The starting design was a 76-residue minibinder of three helices, set against a Crp/Fnr family transcriptional regulator from Eubacteriales. Every structure and binding outcome here was computed, and none was measured.

Target sequence: MAARASSKTDRGIAERLMVSPLFENMTLDDVESCFTCSGALCLSFKKGDMIFTEEDEPTKLHILLEGGVRIGYDSFDGNRRVIGNFTDTGEVFGDILLFLGKEKYGVFAQATCDSKVISLPRDFMSGTCGNACGYHNQLINNMLMSFARNAYALNMRLRILSCPTIRQKIAKMLLVYNDRDMSKPINMTREGLAEFLGVTRPSVSRELMKMQDDGLIDIKGRKIYVLDPAEIEALN

Starting binder sequence: MTEEEKVIAALIIETGLMVYLVKKNNGFSKKKKKFVKEFAKDNLDLIEEVLDKKNDGSEASKILRRMVKRVKKKLD

Folding the sequences together gives this model.
Amino acid sequence: MAARASSKTDRGIAERLMVSPLFENMTLDDVESCFTCSGALCLSFKKGDMIFTEEDEPTKLHILLEGGVRIGYDSFDGNRRVIGNFTDTGEVFGDILLFLGKEKYGVFAQATCDSKVISLPRDFMSGTCGNACGYHNQLINNMLMSFARNAYALNMRLRILSCPTIRQKIAKMLLVYNDRDMSKPINMTREGLAEFLGVTRPSVSRELMKMQDDGLIDIKGRKIYVLDPAEIEALN
Amino acid sequence: MTEEEKVIAALIIETGLMVYLVKKNNGFSKKKKKFVKEFAKDNLDLIEEVLDKKNDGSEASKILRRMVKRVKKKLD
Repeated sequence: MAARASSKTDRGIAERLMVSPLFENMTLDDVESCFTCSGALCLSFKKGDMIFTEEDEPTKLHILLEGGVRIGYDSFDGNRRVIGNFTDTGEVFGDILLFLGKEKYGVFAQATCDSKVISLPRDFMSGTCGNACGYHNQLINNMLMSFARNAYALNMRLRILSCPTIRQKIAKMLLVYNDRDMSKPINMTREGLAEFLGVTRPSVSRELMKMQDDGLIDIKGRKIYVLDPAEIEALN
Repeated sequence: MTEEEKVIAALIIETGLMVYLVKKNNGFSKKKKKFVKEFAKDNLDLIEEVLDKKNDGSEASKILRRMVKRVKKKLD
């Protein structure tokens, strides 16, 4: 779908987008240069306009400047399903599908109100910029580091979730929390802990009390201290 | 999908994005490329261990195994 209007970016747009994690550790001058080098465009849409459709080839990275966007698909049964909403300046959308090498998005992106979106060509993100600029390398590195941080957190959470008992889940979390420094307490609400471990609050509370009774931990309010690190490690 | 299955799916996706980015760009150091390859392998091995332990034959598990295979092919 064609945008209602298209313009070059300017320094004001770059300044507004400094909040985006895509531009972490970049100066305003760097971001402005990236937009100029890539040929980034500011695209305008009215409520209901499609930014991309299910059948479009993923060729652009999209960054929300203002307004709102919903992501969805039309299911086989004819129902439209919404799977994501983006309303904050600097949010990136459609990036997963762009980088998985799919020939078609398979989802749509639709403006939920009058919106402006910054588009960056995919080829800029794959190291084909003809200017060999240092800002390009920093952007690509930021993306890699973001994916790596996300994968690391998910890896740790999967190890915890896959433990068969609540005691083992708690022990695993105690082991990895403070970067494997069990000399520091965990400071977390029982509700937050239950949510993180994927179990009910009553079951977490009961198991914590049992572990304290067994001399493994000491509970002081929200803080949980490890008393027996060797036994906590053995539960892993 | 269970919370565990959602986390597995997300981990596969983030792993695939790392692999794709490193393969498409020549600007990463040899050390960083090696780290990504090893980290991706570790993630996929963990996922397979979890799926093998479940061994439930569910539609979700079958979909997740196919996703793992697709990312593994890109590692080569």

The binder's first helix lay along the target's helical stretch from Ile140 to Ser162, presenting Val7, Leu11, Leu17, Met18 and Leu21 to a largely hydrophobic face that included target Leu144, Phe147, Leu154 and Leu158. It also reached the target loop bearing Ile96 and Phe99. Binder Glu3 formed a salt bridge with target Arg157, and binder Glu14 a hydrogen bond with target Asn150. The second helix ran beside the same stretch, while the third made little contact.

A script chose the mutations, and each variant was built on and compared with the template, the best design up to that point.

## Variant 1: Ile63Phe

Ile63, in the binder's third helix, had no consistent contact with the target. With phenylalanine there, the design was predicted to bind better, and it became the template. The new ring rested against target Tyr73 and Val107. A larger, aromatic side chain probably bridged a gap that isoleucine could not, adding a hydrophobic anchor away from the main helical face.

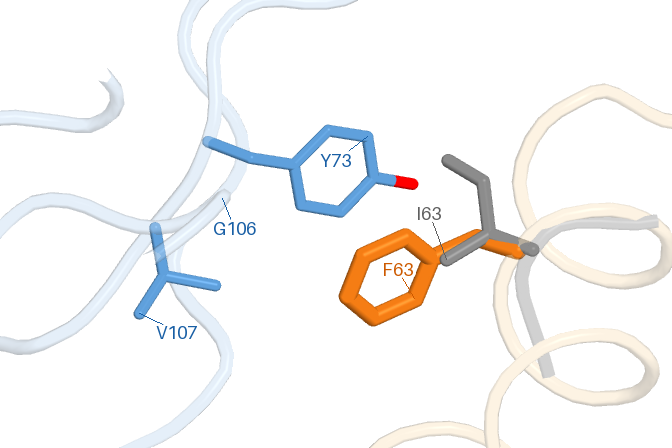
Ile63Phe near target Tyr73, Gly106 and Val107, with the old binder laid onto the new pose, the old side chain gray, the new one orange and target residues blue. Only one of the repeated predictions is pictured each time, with dashes for its possible hydrogen bonds; some don't hold up in repeat predictions, and the text doesn't count them.

## Variant 2: Glu4Gln

Glu4, near the start of the first helix, lay against target Ser162. Changing it to glutamine left computed binding about the same, and the template was kept. Gln4 made a hydrogen bond to that serine, while a few contacts elsewhere dropped away. A hydrogen bond at the rim may gain little, since water can satisfy the same groups.

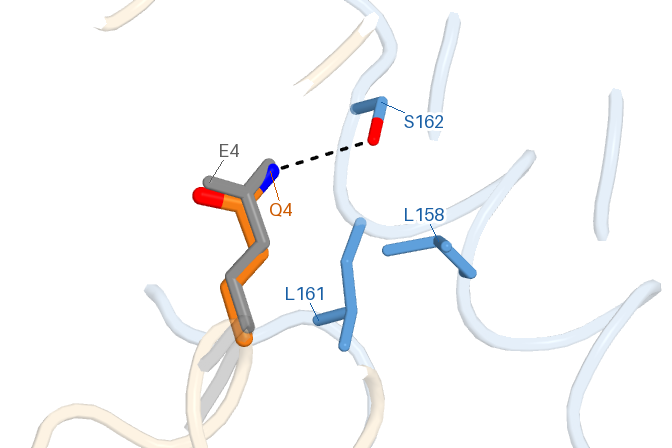
Glu4Gln beside target Leu158, Leu161 and Ser162.

## Variant 3: Gly16Ile/Phe28Leu

Gly16, in the first helix, only grazed target Phe99, while Phe28, in the following loop, covered target Ile140, Asn141 and Leu144. The double mutant underperformed in silico and was dropped. Ile16 reached target Ile96 and Leu100, but Leu28 retained only Leu144, and binder Phe63 lost target Val107. The added bulk may have shifted the binder, or the smaller loop residue may have cost useful coverage; the two effects could not be separated.

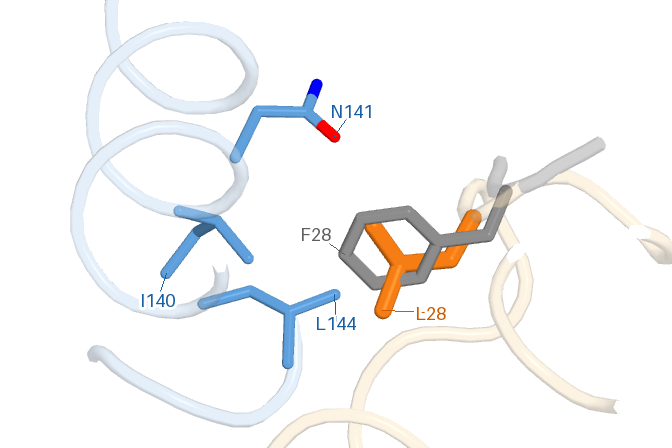
Phe28Leu with target Ile140, Asn141 and Leu144.

## Variant 4: Glu3Ser/Ile8Thr

Both positions lay early in the first helix, where Glu3 paired with target Arg157 and Ile8 sat against target Leu158. The predicted effect was neutral, so the template stood. The salt bridge disappeared, and Ser3 and Thr8 merely brushed target Leu161 and Leu158, respectively. Neither original contact appeared essential, perhaps because binder Val7 also covered this part of the target.

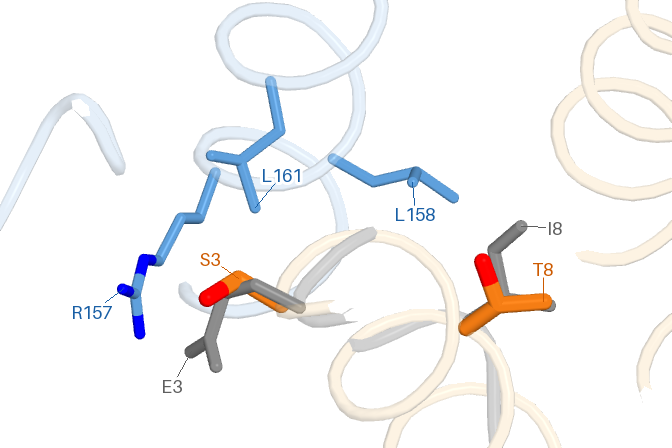
Glu3Ser/Ile8Thr near target Arg157, Leu158 and Leu161.

## Variant 5: Ala9Tyr/Phe39Gln

Ala9, in the first helix, just reached target Ile83; Phe39, in the second, lay over target Ala148, Ala151 and Tyr152. This variant ranked about level with the template and was not adopted. Tyr9 settled against Ile83, whereas Gln39 made no lasting contact. A gain at one site may have offset a loss at the other, or both may have mattered little.

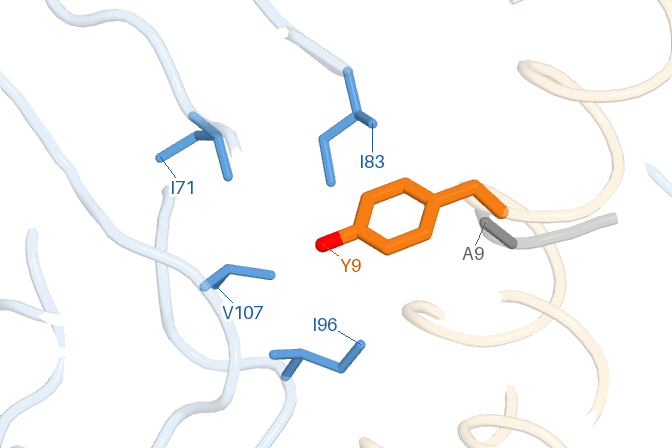
Ala9Tyr among target Ile71, Ile83, Ile96 and Val107.

## Variant 6: Leu21Tyr/Phe28Val

Leu21, late in the first helix, nestled among target Met125, Ile140, Met143, Leu144 and Phe147, with binder Phe28 alongside on target Ile140, Asn141 and Leu144. Computed binding went down, and the pair was discarded. Tyr21 lost Ile140 and Leu144, Val28 held only Leu144, and binder Asn25 lost its hydrogen bond to the backbone of target Met125. Tyrosine may have been too long and polar for this hydrophobic pocket, though the valine could share the blame.

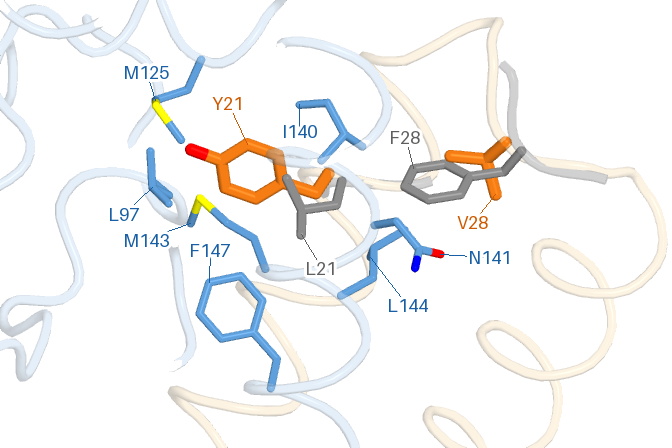
Leu21Tyr/Phe28Val with target Leu97, Met125, Ile140, Asn141, Met143, Leu144 and Phe147.

## Variant 7: Lys6Arg

Lys6, in the first helix, made glancing contact with the target strand residues Val82 and Ile83. Arginine brought no real change in predicted binding and was not carried forward. It skimmed the same residues, as might be expected when one long, positively charged side chain replaces another at the interface edge.

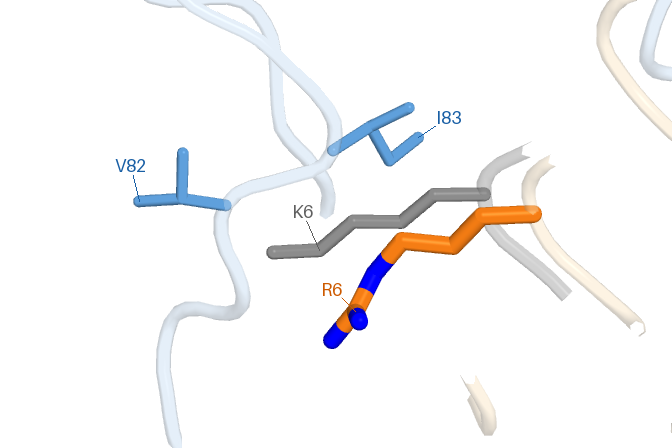
Lys6Arg next to target Val82 and Ile83.

## Variant 8: Leu46Ile

In the second helix, Leu46 touched target Asn155, Leu158 and Arg159. The isoleucine variant performed much like the template in silico, and leucine stayed. Ile46 gave up Asn155 but kept the others, suggesting that hydrophobic bulk here mattered more than its exact branching.

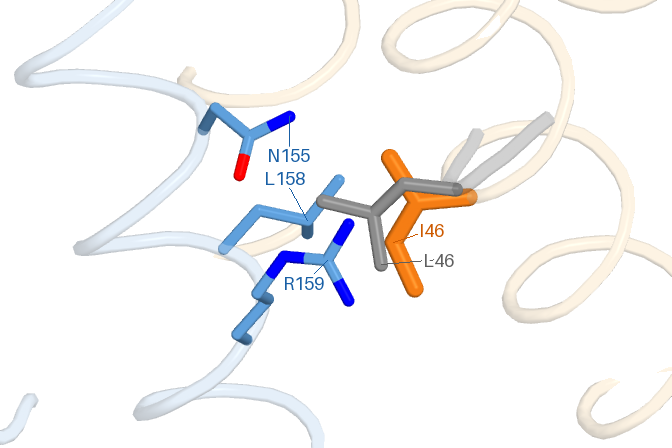
Leu46Ile against target Asn155, Leu158 and Arg159.

## Variant 9: Lys6Val

Lys6, at the fringe of target Val82 and Ile83, was next replaced by valine. The design was predicted to bind worse and was set aside. Val6 still only grazed those residues, and binder Phe28 lost target Asn141, so the contacts offered little explanation. Losing the charge, or adding a beta-branched residue that suits helices less well, may have been responsible.

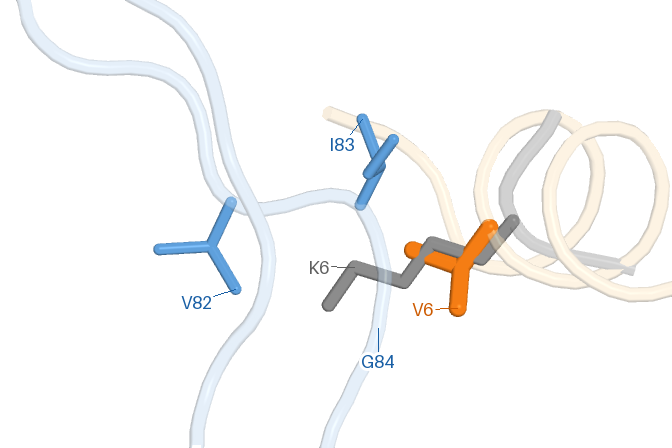
Lys6Val near target Val82, Ile83 and Gly84.

## Variant 10: Lys6Tyr/Phe28Leu

This pair altered Lys6, loosely adjoining target Val82 and Ile83, and Phe28, which spanned target Ile140, Asn141 and Leu144. It ranked lower, leaving the template in place. Tyr6 gained contact with target Ile83 and Gly84, but Leu28 again kept only Leu144, which binder Val22 no longer touched. Both mutations were plausible causes, since Phe28Leu and the loss of charge at position 6 had each appeared in a lower-ranked variant.

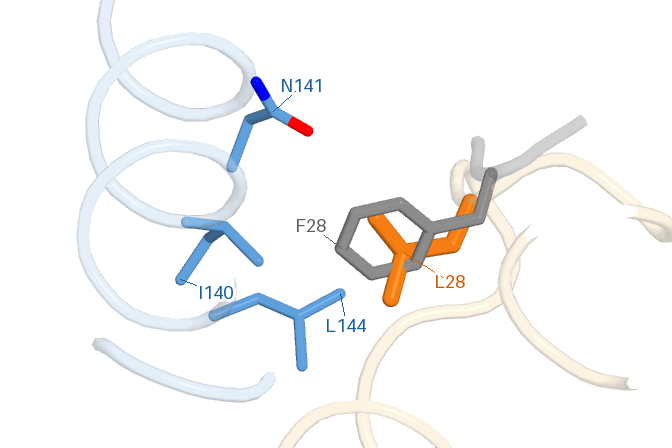
Phe28Leu, from the Lys6Tyr/Phe28Leu variant, beside target Ile140, Asn141 and Leu144.

## Variant 11: Ile13Met/Tyr20Gly

Within the first helix, Ile13 lightly touched target Asp95 and Ile96, and Tyr20 leaned on target Phe99 and Met125. The predicted effect was positive, and both mutations entered the template. Met13 extended to target Ile71 and Ile96. Gly20 made only faint contact, but binder Leu21 and Lys24 now met target Phe99. Flexible methionine may have filled its site better, and removing the tyrosine ring may have let the helix approach the target loop. Neither mutation was tested alone.

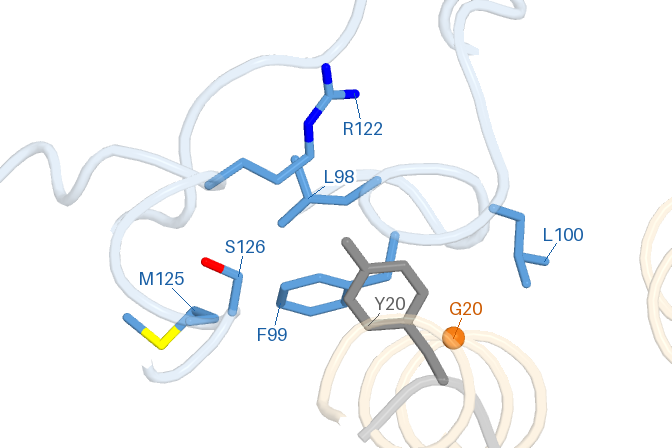
Tyr20Gly with target Leu98, Phe99, Leu100, Arg122, Met125 and Ser126.

## Variant 12: Glu14Lys

Glu14, midway along the first helix, hydrogen-bonded to target Asn150 and touched target Ala151. After the charge reversal, computed binding held steady, and glutamate was retained. Lys14 lay against both residues without the hydrogen bond. The aliphatic stem that the two side chains share may have counted for more than the charged tip.

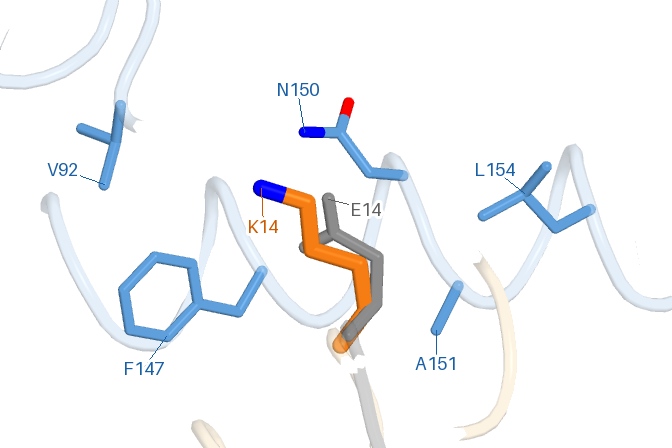
Glu14Lys among target Val92, Phe147, Asn150, Ala151 and Leu154.

## Variant 13: Ile8Gln/Phe28Ile

Binder Ile8 contacted target Leu158, and in this template Phe28 rested on target Ile140 and Leu144. The variant ranked neither higher nor lower to any real degree, so the template was unchanged. Gln8 and Ile28 preserved those contacts. Unlike leucine and valine earlier, isoleucine still reached Ile140, although the different template and partner mutation limited the comparison.

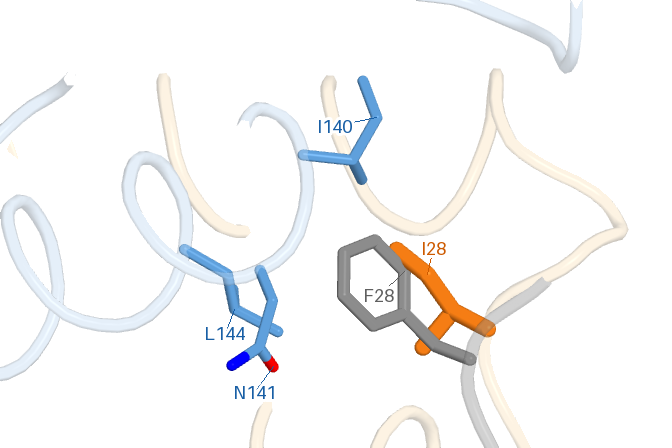
Phe28Ile against target Ile140, Asn141 and Leu144.

## Variant 14: Phe28Gln/Phe39Val

Two binder rings were replaced together: Phe28, on target Ile140 and Leu144, and Phe39, on target Ala148, Ala151 and Tyr152. The design was predicted to bind about as well as the template, which was kept. Gln28 touched the target only weakly and Val39 had no stable contact, while binder Arg70 gained a salt bridge to target Glu103 and a hydrogen bond to the backbone of target Lys104. Those bonds may have compensated, but neither ring seemed indispensable in this template.

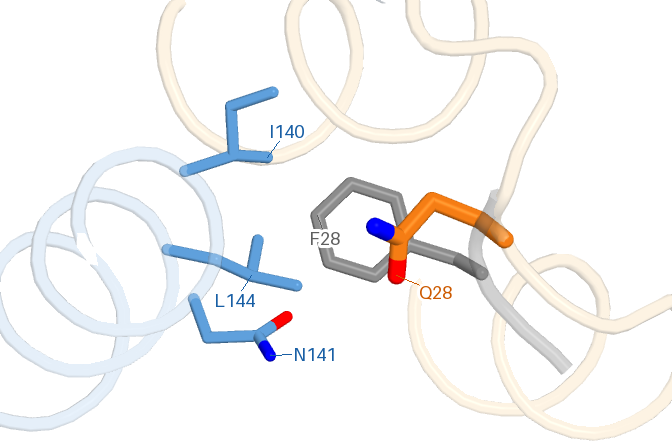
Phe28Gln near target Ile140, Asn141 and Leu144.

## Variant 15: Phe63Ala

Phe63, in the third helix, lay against target Tyr73. The alanine variant underperformed in silico and was rejected. Ala63 scarcely reached the tyrosine, and nearby binder Met67 lost target Ile96. Together with the Ile63Phe result, this suggested that the position needed a side chain large enough to reach the target strand.

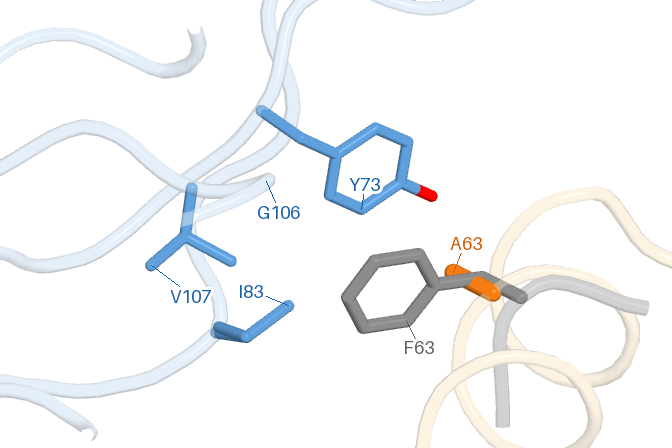
Phe63Ala with target Tyr73, Ile83, Gly106 and Val107.

## The final design

The best design carried Ile13Met/Tyr20Gly/Ile63Phe. It was predicted to bind far better than the starting design, and its interface was modelled with confidence.

Final binder sequence: MTEEEKVIAALIMETGLMVGLVKKNNGFSKKKKKFVKEFAKDNLDLIEEVLDKKNDGSEASKFLRRMVKRVKKKLD

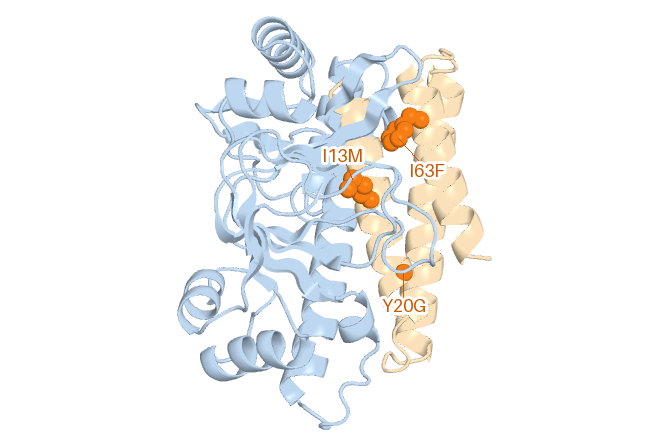
The final complex, with the target pale blue, the binder pale orange and the side chains that differ from the start as orange spheres.

## What the predictions favored

The modelled interface rested on hydrophobic binder residues along the target's helical face: Val7, Leu11, Leu17, Met18 and Leu21, flanked by an aliphatic residue at position 46. Most of these were never varied, so their importance was inferred from structure. Binder Asp42 and Asn43 added hydrogen bonds to target Asn155, and Asp42 a salt bridge to target Arg159.

The predictions favored extending this core toward the target's neighboring strands and loop. The clearest preference was for a large aromatic residue at binder position 63, against target Tyr73. Methionine at 13, reaching target Ile71 and Ile96, was favored in combination with glycine at 20, beside target Phe99. Position 6 did best with lysine or arginine, whereas positions 3, 4, 8, 14 and 39 tolerated the substitutions tried.

The changes to avoid, by these predictions, were alanine at 63 and valine at 6. Isoleucine at 16, tyrosine at 6 or 21, and leucine or valine at 28 were also suspect, but were seen only in pairs. Position 28 accepted isoleucine and glutamine in the final template, so it did not strictly need a ring.